# A minibinder against a Rosaceae glutathione transferase

The starting design is a 92-residue minibinder that meets its target, a glutathione transferase from Rosaceae, with a strand, a loop and a helix. All structures and binding effects described here are computed, not measured.

Target sequence: MAQVTLLGFWPSSFVYKVIWALKLKGLDYEYVEEDVLYNKSGRLLKYNPVHKKNPLLPKDPHERALALFWTKFGEDKIPALCGFFITEGEQQVKATKEEHEQLRILEEQGLGDKKFFGGDEIGMADLAFRSLAWWLPVMSEIAGVKVIEAESFPRLHAWTQRFKEFPTIKETLPDRSALLTYFKD

Starting binder sequence: GPKVVIAAQLPMPPRGYGPTPPPPVEVEIDLEEMSKEEAIEAFEEAIERLEEMIERLEKMNKKRPSNMLKRQIRGAKMIKREAKKHLKKAKQ

Here is the predicted structure of the unmutated complex.
């Protein structure tokens, strides 16, 4: 009698965004894994009505607007932040530079002195930046490109540790070795 | 619960690959809050976006075959199959 049926593919970070949102809200779900090799055996506008009651957003109108802004920013920008992975040579240098420029904005304006992007507690905006904590480091290792170094991005680096060690996140993170194998293709 | 979430967003194409990745398919369908017609339209739209994603991934894999793309294509096709089952139920 699950409240939600999730149809997904395990290497997708979005699958985990949904799982983590459901777990943080205390909702039961059924996950249908579609990668048989992983051995794991479901308006637009209509999408919004469920999220209007999402406890992962602040109640204060100004704080809520900021959380939604950074959520949108993350969803729009995170794919571009992975440009270093699909490029080489001079294009990779350019992609890495552009990535660092966006990370500086996140470090100084998005996160700032906050524990999480949503403030004192993990929220929807943090889930939007999930790739910085797990998927991006895997891609960085394979490509040999430095991304979030503690010396350059101390606040973001600390956040990546807090995010992945948060109990709900930690218990459901995909196996790092499996992700490495998947991305080394 | 009568909610179905479709999550077909793949993180990245293989290294050294030039084409623009397909757009994600991220859809939530709430059968309790939607009318029968609204749910049908939502499933049909999701399936159409999955078909577009599969087509683009297949073109990428034809140009430069990879095991990663083959798994992505298989995953998207299986998600589409499950979405079609839910569409059929919604039409009943």
């Amino acid at each position: 009698m699950a409240q939600v049926t999730l149809l997904g593919f395990w290497p997708s970070s979005f699958v985990y965004k949904v799982i983590w949102a459901l777990k943080l809200k205390g909702l039961d779900y059924e996950y249908v894994e579609e990668d048989v090799l992983y051995n794991k055996s479901g308006r637009l506008l209509k999408y919004n009505p469920v999220h209007k009651k999402n406890p992962l957003l602040p109640k204060d109108p100004h704080e809520r607007a900021l959380a939604l802004f950074w959520t949108k920013f993350g969803e729009d920008k995170i794919p571009a932040l992975c440009g270093f992975f699909i490029t080489e040579g001079e294009q990779q240098v350019k992609a890495t530079k552009e990535e660092h420029e966006q990370l500086r904005i996140l470090e100084e304006q998005g996160l700032g002195d906050k524990k999480f992007f949503g403030g004192d507690e993990i929220g929807m905006a943090d889930l939007a930046f999930r790739s910085l904590a797990w998927w991006l480091p895997v891609m960085s290792e394979i490509a040999g490109v430095k991304v979030i170094e503690a010396e350059s991005f101390p606040r973001l680096h600390a956040w990546t540790q807090r995010f992945k060690e948060f109990p709900t996140i930690k218990e459901t993170l995909p196996d790092r070795s499996a992700l490495l194998t998947y991305f080394k293709d | 619960g009568p909610k179905v979430v479709i999550a077909a967003q793949l993180p990245m194409p293989p290294r050294g690959y030039g084409p623009t990745p397909p757009p994600p398919v991220e859809v939530e369908i709430d059968l309790e809050e939607m009318s029968k017609e609204e749910a049908i339209e939502a499933f049909e739209e999701a399936i159409e976006r999955l078909e577009e994603m599969i087509e683009r991934l297949e073109k990428m894999n034809k140009k430069r075959p990879s095991n990663m793309l083959k798994r992505q294509i298989r995953g998207a096709k299986m998600i589409k199959r499950e979405a079609k089952k839910h569409l059929k139920k919604a039409k009943q």

The binder's first strand pairs with a target strand, with Lys3, Val5 and Ala7 making backbone hydrogen bonds along target Gln3, Thr5 and Leu7. In the following loop, binder Met12 lies against target Cys82, Phe85, Ile86 and Met139. From the binder's second helix, Gln72 hydrogen-bonds to target Tyr182 and Arg71 forms a salt bridge with target Asp35.

All mutations are in the binder. Each variant is built on and compared with the reference, the best design so far.

## Val4Leu and Arg74Glu

Val4Leu with Arg74Glu is predicted to impair binding. Leu4 keeps valine's contact with target Leu7 and adds Thr5, but binder Lys3 loses its packing against target Val4. Position 74, formerly grazing target Val36, now brings a carboxylate near target Glu34. Repulsion may contribute, although neither mutation is tested alone.

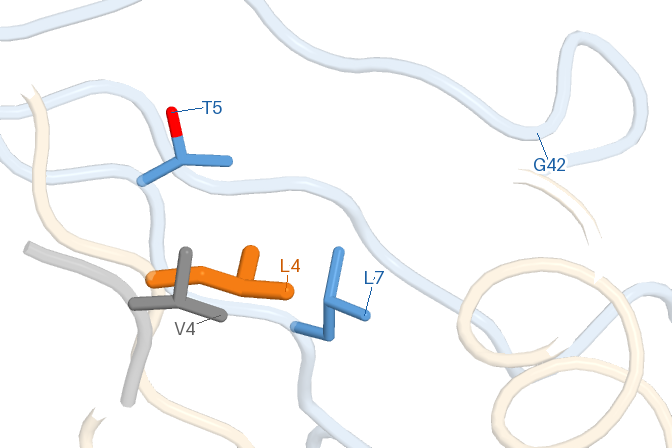
Val4Leu beside target Thr5 and Leu7, with the old side chain gray, the new one orange and target residues blue. In every panel, a dashed line is a polar contact in that particular model; the discussion ignores those that don't recur across predictions.

## Glu45Gln

Glu45Gln is predicted to be neutral and is not kept. This site in the binder's first helix makes no lasting target contact as either acid or amide.

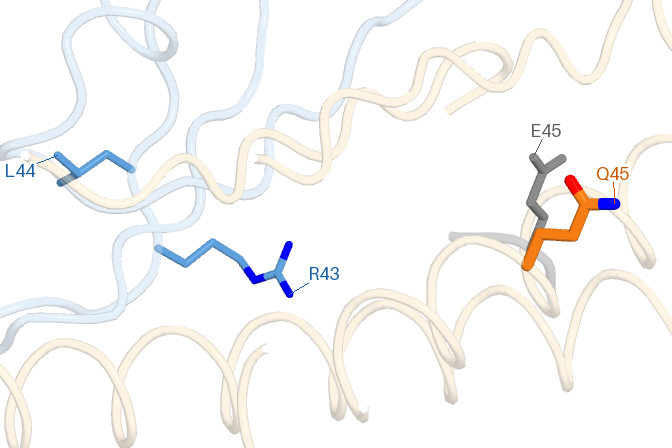
Glu45Gln, shown with target Arg43 and Leu44.

## Lys3Met and Ile79Tyr

The predicted effect of Lys3Met with Ile79Tyr is strongly negative. In the reference, Lys3 pairs with the target strand and Ile79 fits against target Gly8 and Glu34. The variant cannot be placed reliably, so crowding by the larger tyrosine is only a possibility.

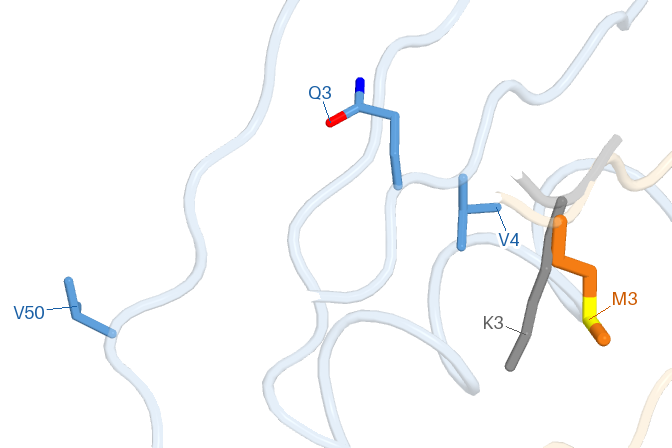
Lys3Met with target Gln3, Val4 and Val50.

## Met78Ile

Met78Ile leaves predicted binding essentially unchanged and is set aside. In the second helix, methionine reaches target Glu34 and Val36, whereas the shorter isoleucine reaches only Glu34. The salt bridge to target Asp35 also disappears, perhaps offset by new packing of binder Ile79 and His86 against target Phe9 and Leu7, respectively.

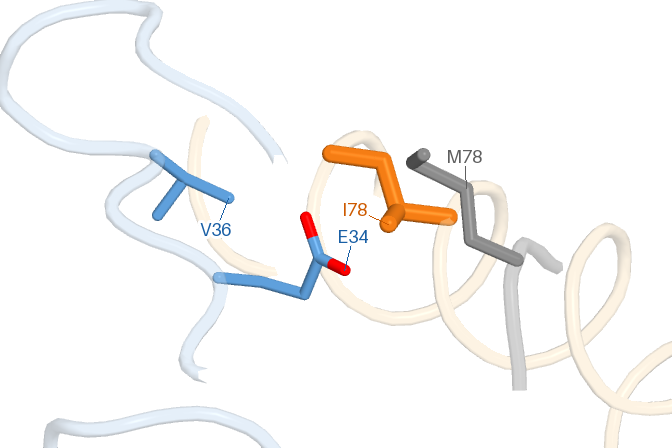
Met78Ile beside target Glu34 and Val36.

## Ala7Glu, Tyr17His, Val27Tyr and Glu41Arg

Together, Ala7Glu, Tyr17His, Val27Tyr and Glu41Arg are predicted to be highly deleterious, and no dependable model of the complex emerges. In the reference, Tyr17 only brushes target Ile86, while Val27 and Glu41 lack persistent contacts. Suspicion therefore falls on position 7, where a large, charged side chain replaces a methyl group lying against target Phe14 and Val15.

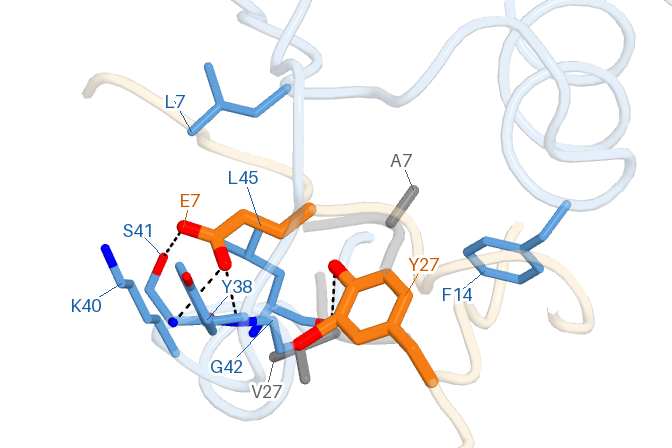
Ala7Glu and Val27Tyr, with target residues including Leu7, Phe14 and Tyr38.

## Met12Tyr, Arg15Met, Gly75Phe and Glu82Ile

Combining Met12Tyr, Arg15Met, Gly75Phe and Glu82Ile is predicted to impair binding severely. In the reference loop, Met12 occupies a hydrophobic patch and Arg15 hydrogen-bonds to the backbone of target Phe85. In the helix, Gly75 skims target Phe9 and Glu34, and Glu82 touches target Leu7. The new rings may be too bulky, and methionine cannot replace arginine's hydrogen bond, but the variant's placement is too uncertain to identify a cause.

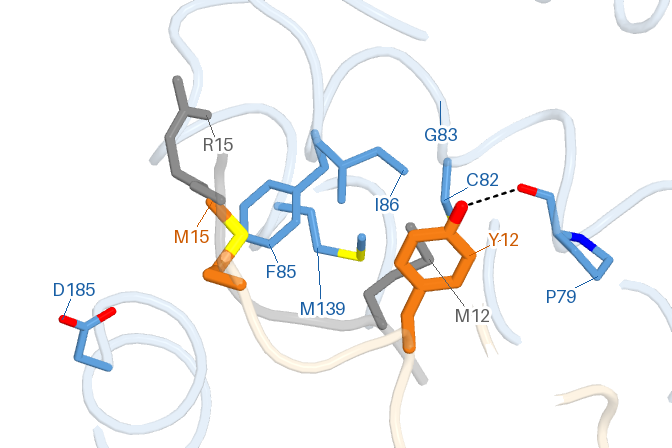
Met12Tyr and Arg15Met with target Cys82, Phe85, Ile86 and Met139.

## Ile6Glu

Ile6Glu alone has a large negative predicted effect. Isoleucine's faint contacts with target Leu7 and Phe14 do not explain this, and the variant has no reliable bound arrangement. Replacing a hydrophobic, strand-favoring residue with a charged one may unsettle the binder's pairing strand.

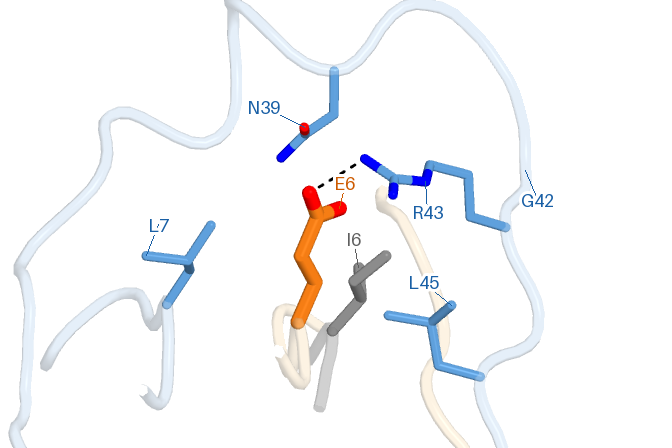
Ile6Glu with target Leu7, Asn39, Arg43 and Leu45.

## Gln9Thr and Arg71Lys

Gln9Thr with Arg71Lys is predicted to improve binding, and this variant replaces the starting design as the reference. Thr9 preserves glutamine's backbone hydrogen bond to target Ser12 and its contact with Phe14. Lys71 gives up target Asp35 and Leu37 to lie against Val36 and Tyr182, while binder Met12 exchanges target Met139 for Phe183. The salt bridge appears dispensable, though the gain cannot be assigned to either mutation.

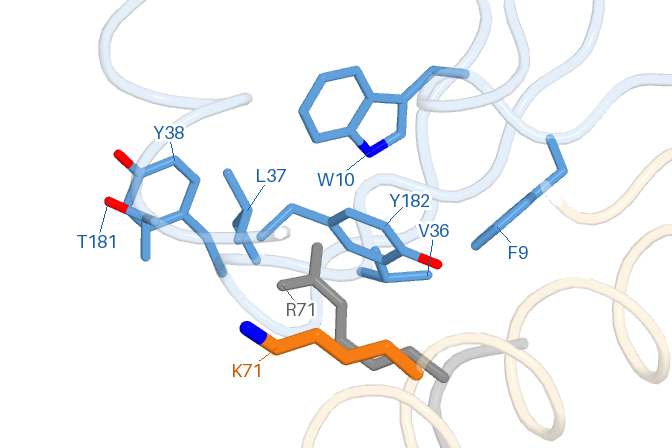
Arg71Lys among target Phe9, Val36, Leu37 and Tyr182.

## Ser66Met and Asn67Ile

The pair Ser66Met and Asn67Ile is predicted to be strongly deleterious. At the start of the second helix, position 66 stays in marginal contact with target Asp185, while position 67 trades a backbone hydrogen bond to that aspartate for simple packing. Small polar residues plausibly suit both the helix end and the nearby carboxylate better than hydrophobic ones.

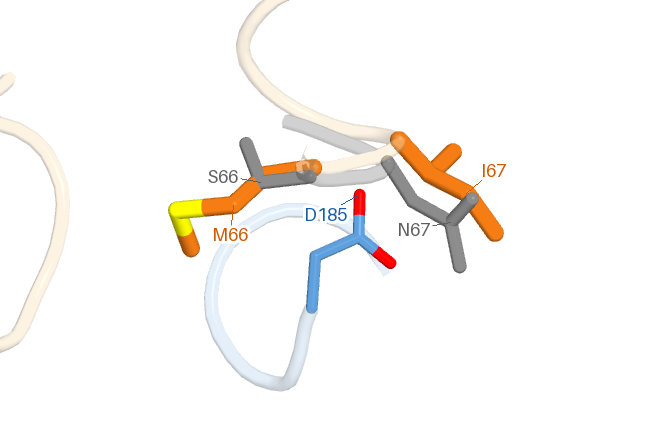
Ser66Met and Asn67Ile beside target Asp185.

## Leu10Asn

The predicted effect of Leu10Asn is positive, and the mutation is carried forward. Leucine at this loop position hardly reaches target Phe9. Asparagine settles against target Ser12 and Phe14 and hydrogen-bonds to Ser12 and the backbone of Ser13, suggesting that its amide finds polar partners that leucine cannot use.

The strand pairing also slips by one residue. Binder Val4 now makes backbone hydrogen bonds with target Gln3 and Thr5, while binder Lys3 and Val5 release Thr5. This new register may contribute to the gain.

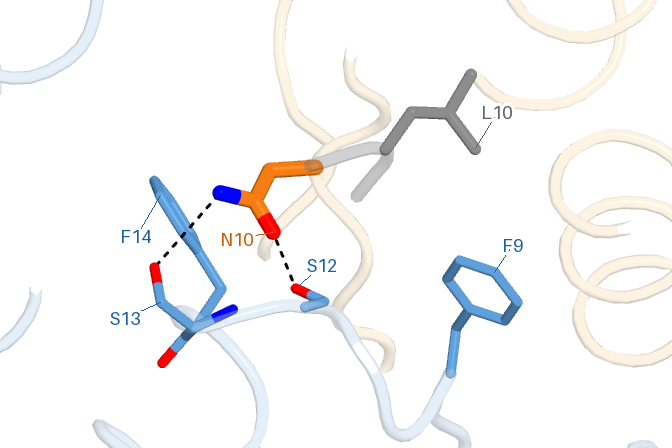
Leu10Asn with target Phe9, Ser12, Ser13 and Phe14.

## Glu45Ser

Glu45Ser is predicted to impair binding greatly. Neither side chain touches the target consistently, yet the strand returns to its earlier register. Local contacts offer no explanation. Serine favors helices less than glutamate or the previously tolerated glutamine, so an indirect effect through the binder's fold is conceivable.

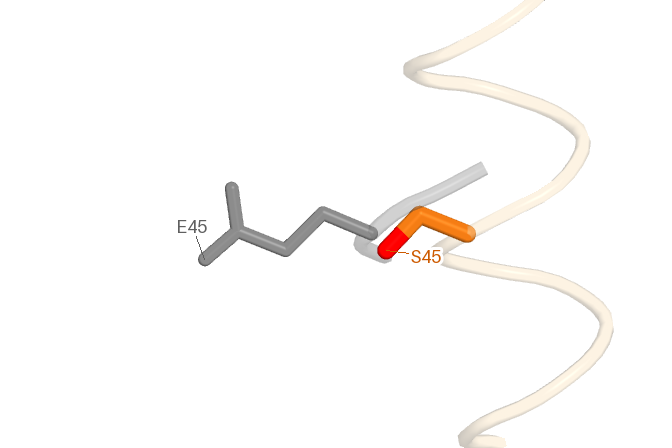
Glu45Ser, with no target residue near enough to be drawn.

## Thr9Leu, Pro19Glu, Lys71Gln and Gly75Ala

As a group, Thr9Leu, Pro19Glu, Lys71Gln and Gly75Ala are predicted to be beneficial, and all enter the reference. Leu9 and Ala75 both rest against target Phe9, which threonine and glycine only grazed. Gln71 retains lysine's contacts with target Phe9 and Tyr182, and position 19 remains at the fringe of target Ile86. Fuller nonpolar cover of the Phe9 ring is a likely explanation, but no mutation is isolated.

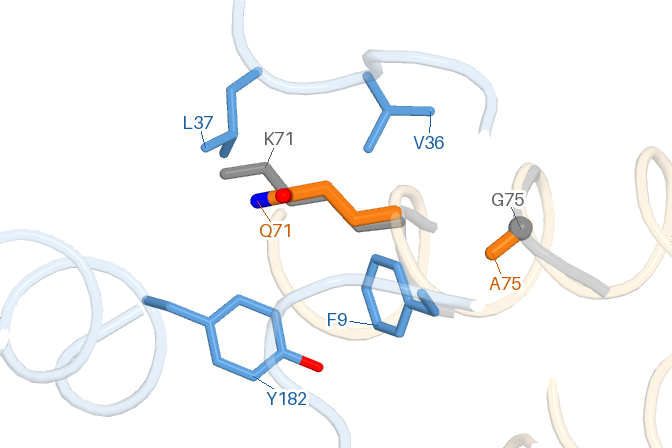
Lys71Gln and Gly75Ala with target Phe9, Val36, Leu37 and Tyr182.

## Lys3Thr and Tyr17Glu

For Lys3Thr with Tyr17Glu, the predicted effect is negative. Thr3 keeps the backbone pairing with target Gln3 but replaces lysine's packing there with a hydrogen bond. Glu17 gains a backbone hydrogen bond to target Ile86, which tyrosine scarcely touched. Meanwhile, binder Gln72 loses contact with target Phe9, so the lost packing may outweigh the added bonds.

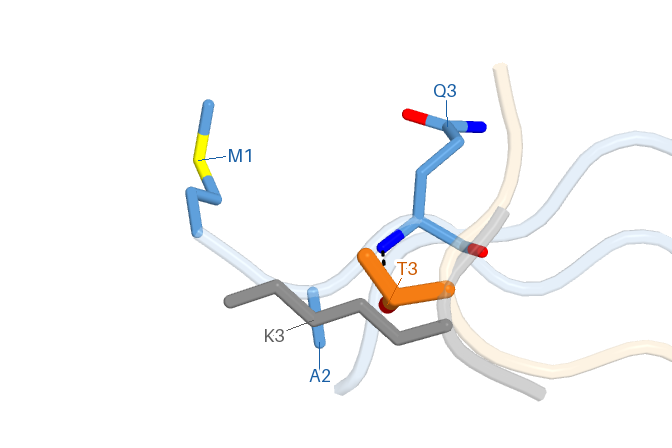
Lys3Thr near target Met1, Ala2 and Gln3.

## Pro2Glu, Val4Gln, Met68Phe and Gln72Ile

The variant carrying Pro2Glu, Val4Gln, Met68Phe and Gln72Ile shows a strongly negative predicted effect. In the reference, Pro2 and Val4 lie along the target strand, Met68 contacts target Tyr182, Phe183 and Asp185, and Gln72 hydrogen-bonds to that tyrosine. An isoleucine side chain cannot make this bond, but without a trustworthy structure the damage cannot be traced to strand or helix.

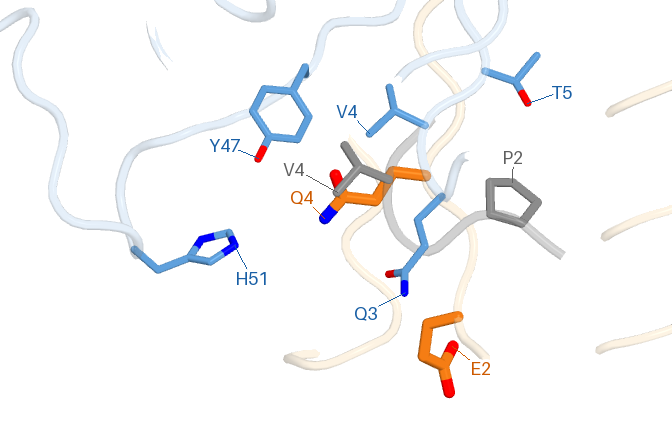
Val4Gln and Pro2Glu with target residues including Gln3, Val4 and Thr5.

## Ile6Leu and Thr20Phe

Ile6Leu with Thr20Phe is predicted to be neutral, so the reference stands. Since the register shift, binder position 6 pairs with target Thr5 and Leu7. Leucine keeps these bonds and the packing against target Val4 and Leu6, while exchanging Val18 for Leu22. Phe20 covers target Cys82 and Ile86, where threonine made little contact, but binder Met12 loses target Phe85, possibly cancelling any gain.

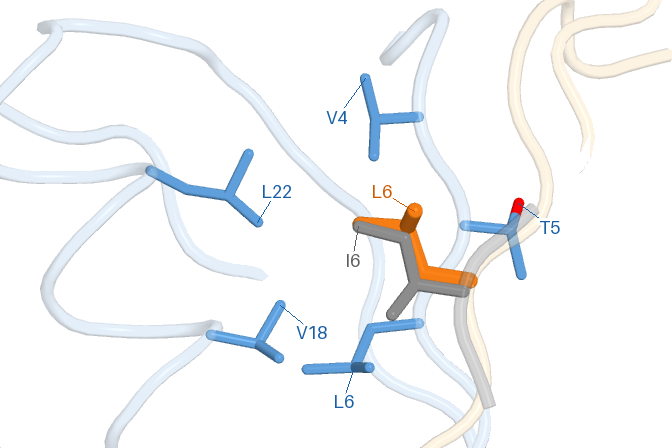
Ile6Leu among target Val4, Leu6, Val18 and Leu22.

## Val4Lys, Pro13Leu, Gln71Arg and Arg74Lys

Predicted binding changes little with Val4Lys, Pro13Leu, Gln71Arg and Arg74Lys, and none is retained. Lys4 preserves valine's backbone pairing, Arg71 restores the salt bridge to target Asp35, and Lys74 makes firmer contact with target Glu34. In the loop, however, Leu13 loosens proline's hold on target Ile86, and Met12 loses target Cys82 and Phe85. Gains at the helix may balance losses at the loop.

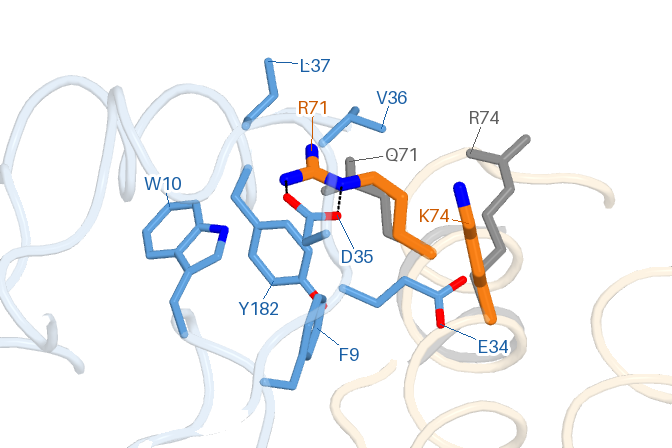
Gln71Arg and Arg74Lys with target Phe9, Glu34, Asp35 and Tyr182.

## The resulting design

The best design carries Gln9Leu, Leu10Asn, Pro19Glu, Arg71Gln and Gly75Ala relative to the start. Together they are predicted to improve binding greatly, and the interface is modelled with confidence.

Final binder sequence: GPKVVIAALNPMPPRGYGETPPPPVEVEIDLEEMSKEEAIEAFEEAIERLEEMIERLEKMNKKRPSNMLKQQIRAAKMIKREAKKHLKKAKQ

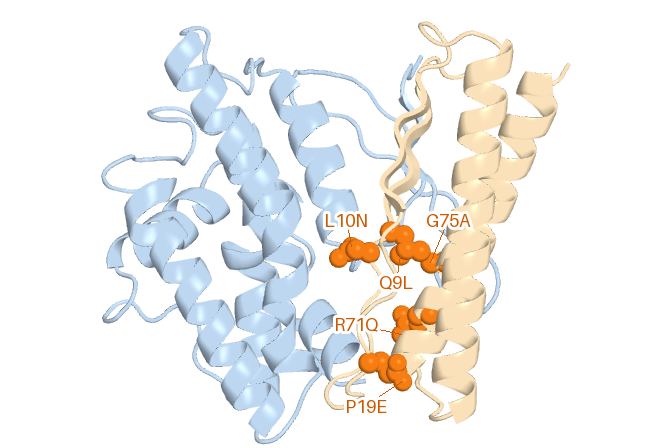
The final complex, with the target pale blue, the binder pale orange and side chains that differ from the start as orange spheres.

## What the target asks of a binder

The predictions favor a strand that pairs with target Gln3, Thr5 and Leu7 through the backbone of binder positions 4, 6 and 8, with an aliphatic side chain at position 6. In the loop, they favor asparagine at position 10, bonding to target Ser12 and Ser13, the only gain traced to a single mutation. Binder Met12 and Pro13 supply nonpolar cover around target Phe85 and Ile86.

Around target Phe9, the preferred arrangement combines binder Leu9, a small Ala75 and glutamines at positions 71 and 72, with no apparent need for a salt bridge to target Asp35. Binder Met68 and Gln72 engage target Tyr182, while polar Ser66 and Asn67 meet target Asp185.

The predictions disfavor glutamate at binder position 6, hydrophobic replacement of positions 66 and 67 together, and serine at position 45, even though it lies outside the interface. Less certainly, because the mutations come in groups, they also argue against acids at positions 7 and 74 and aromatic rings at positions 12, 68, 75 and 79.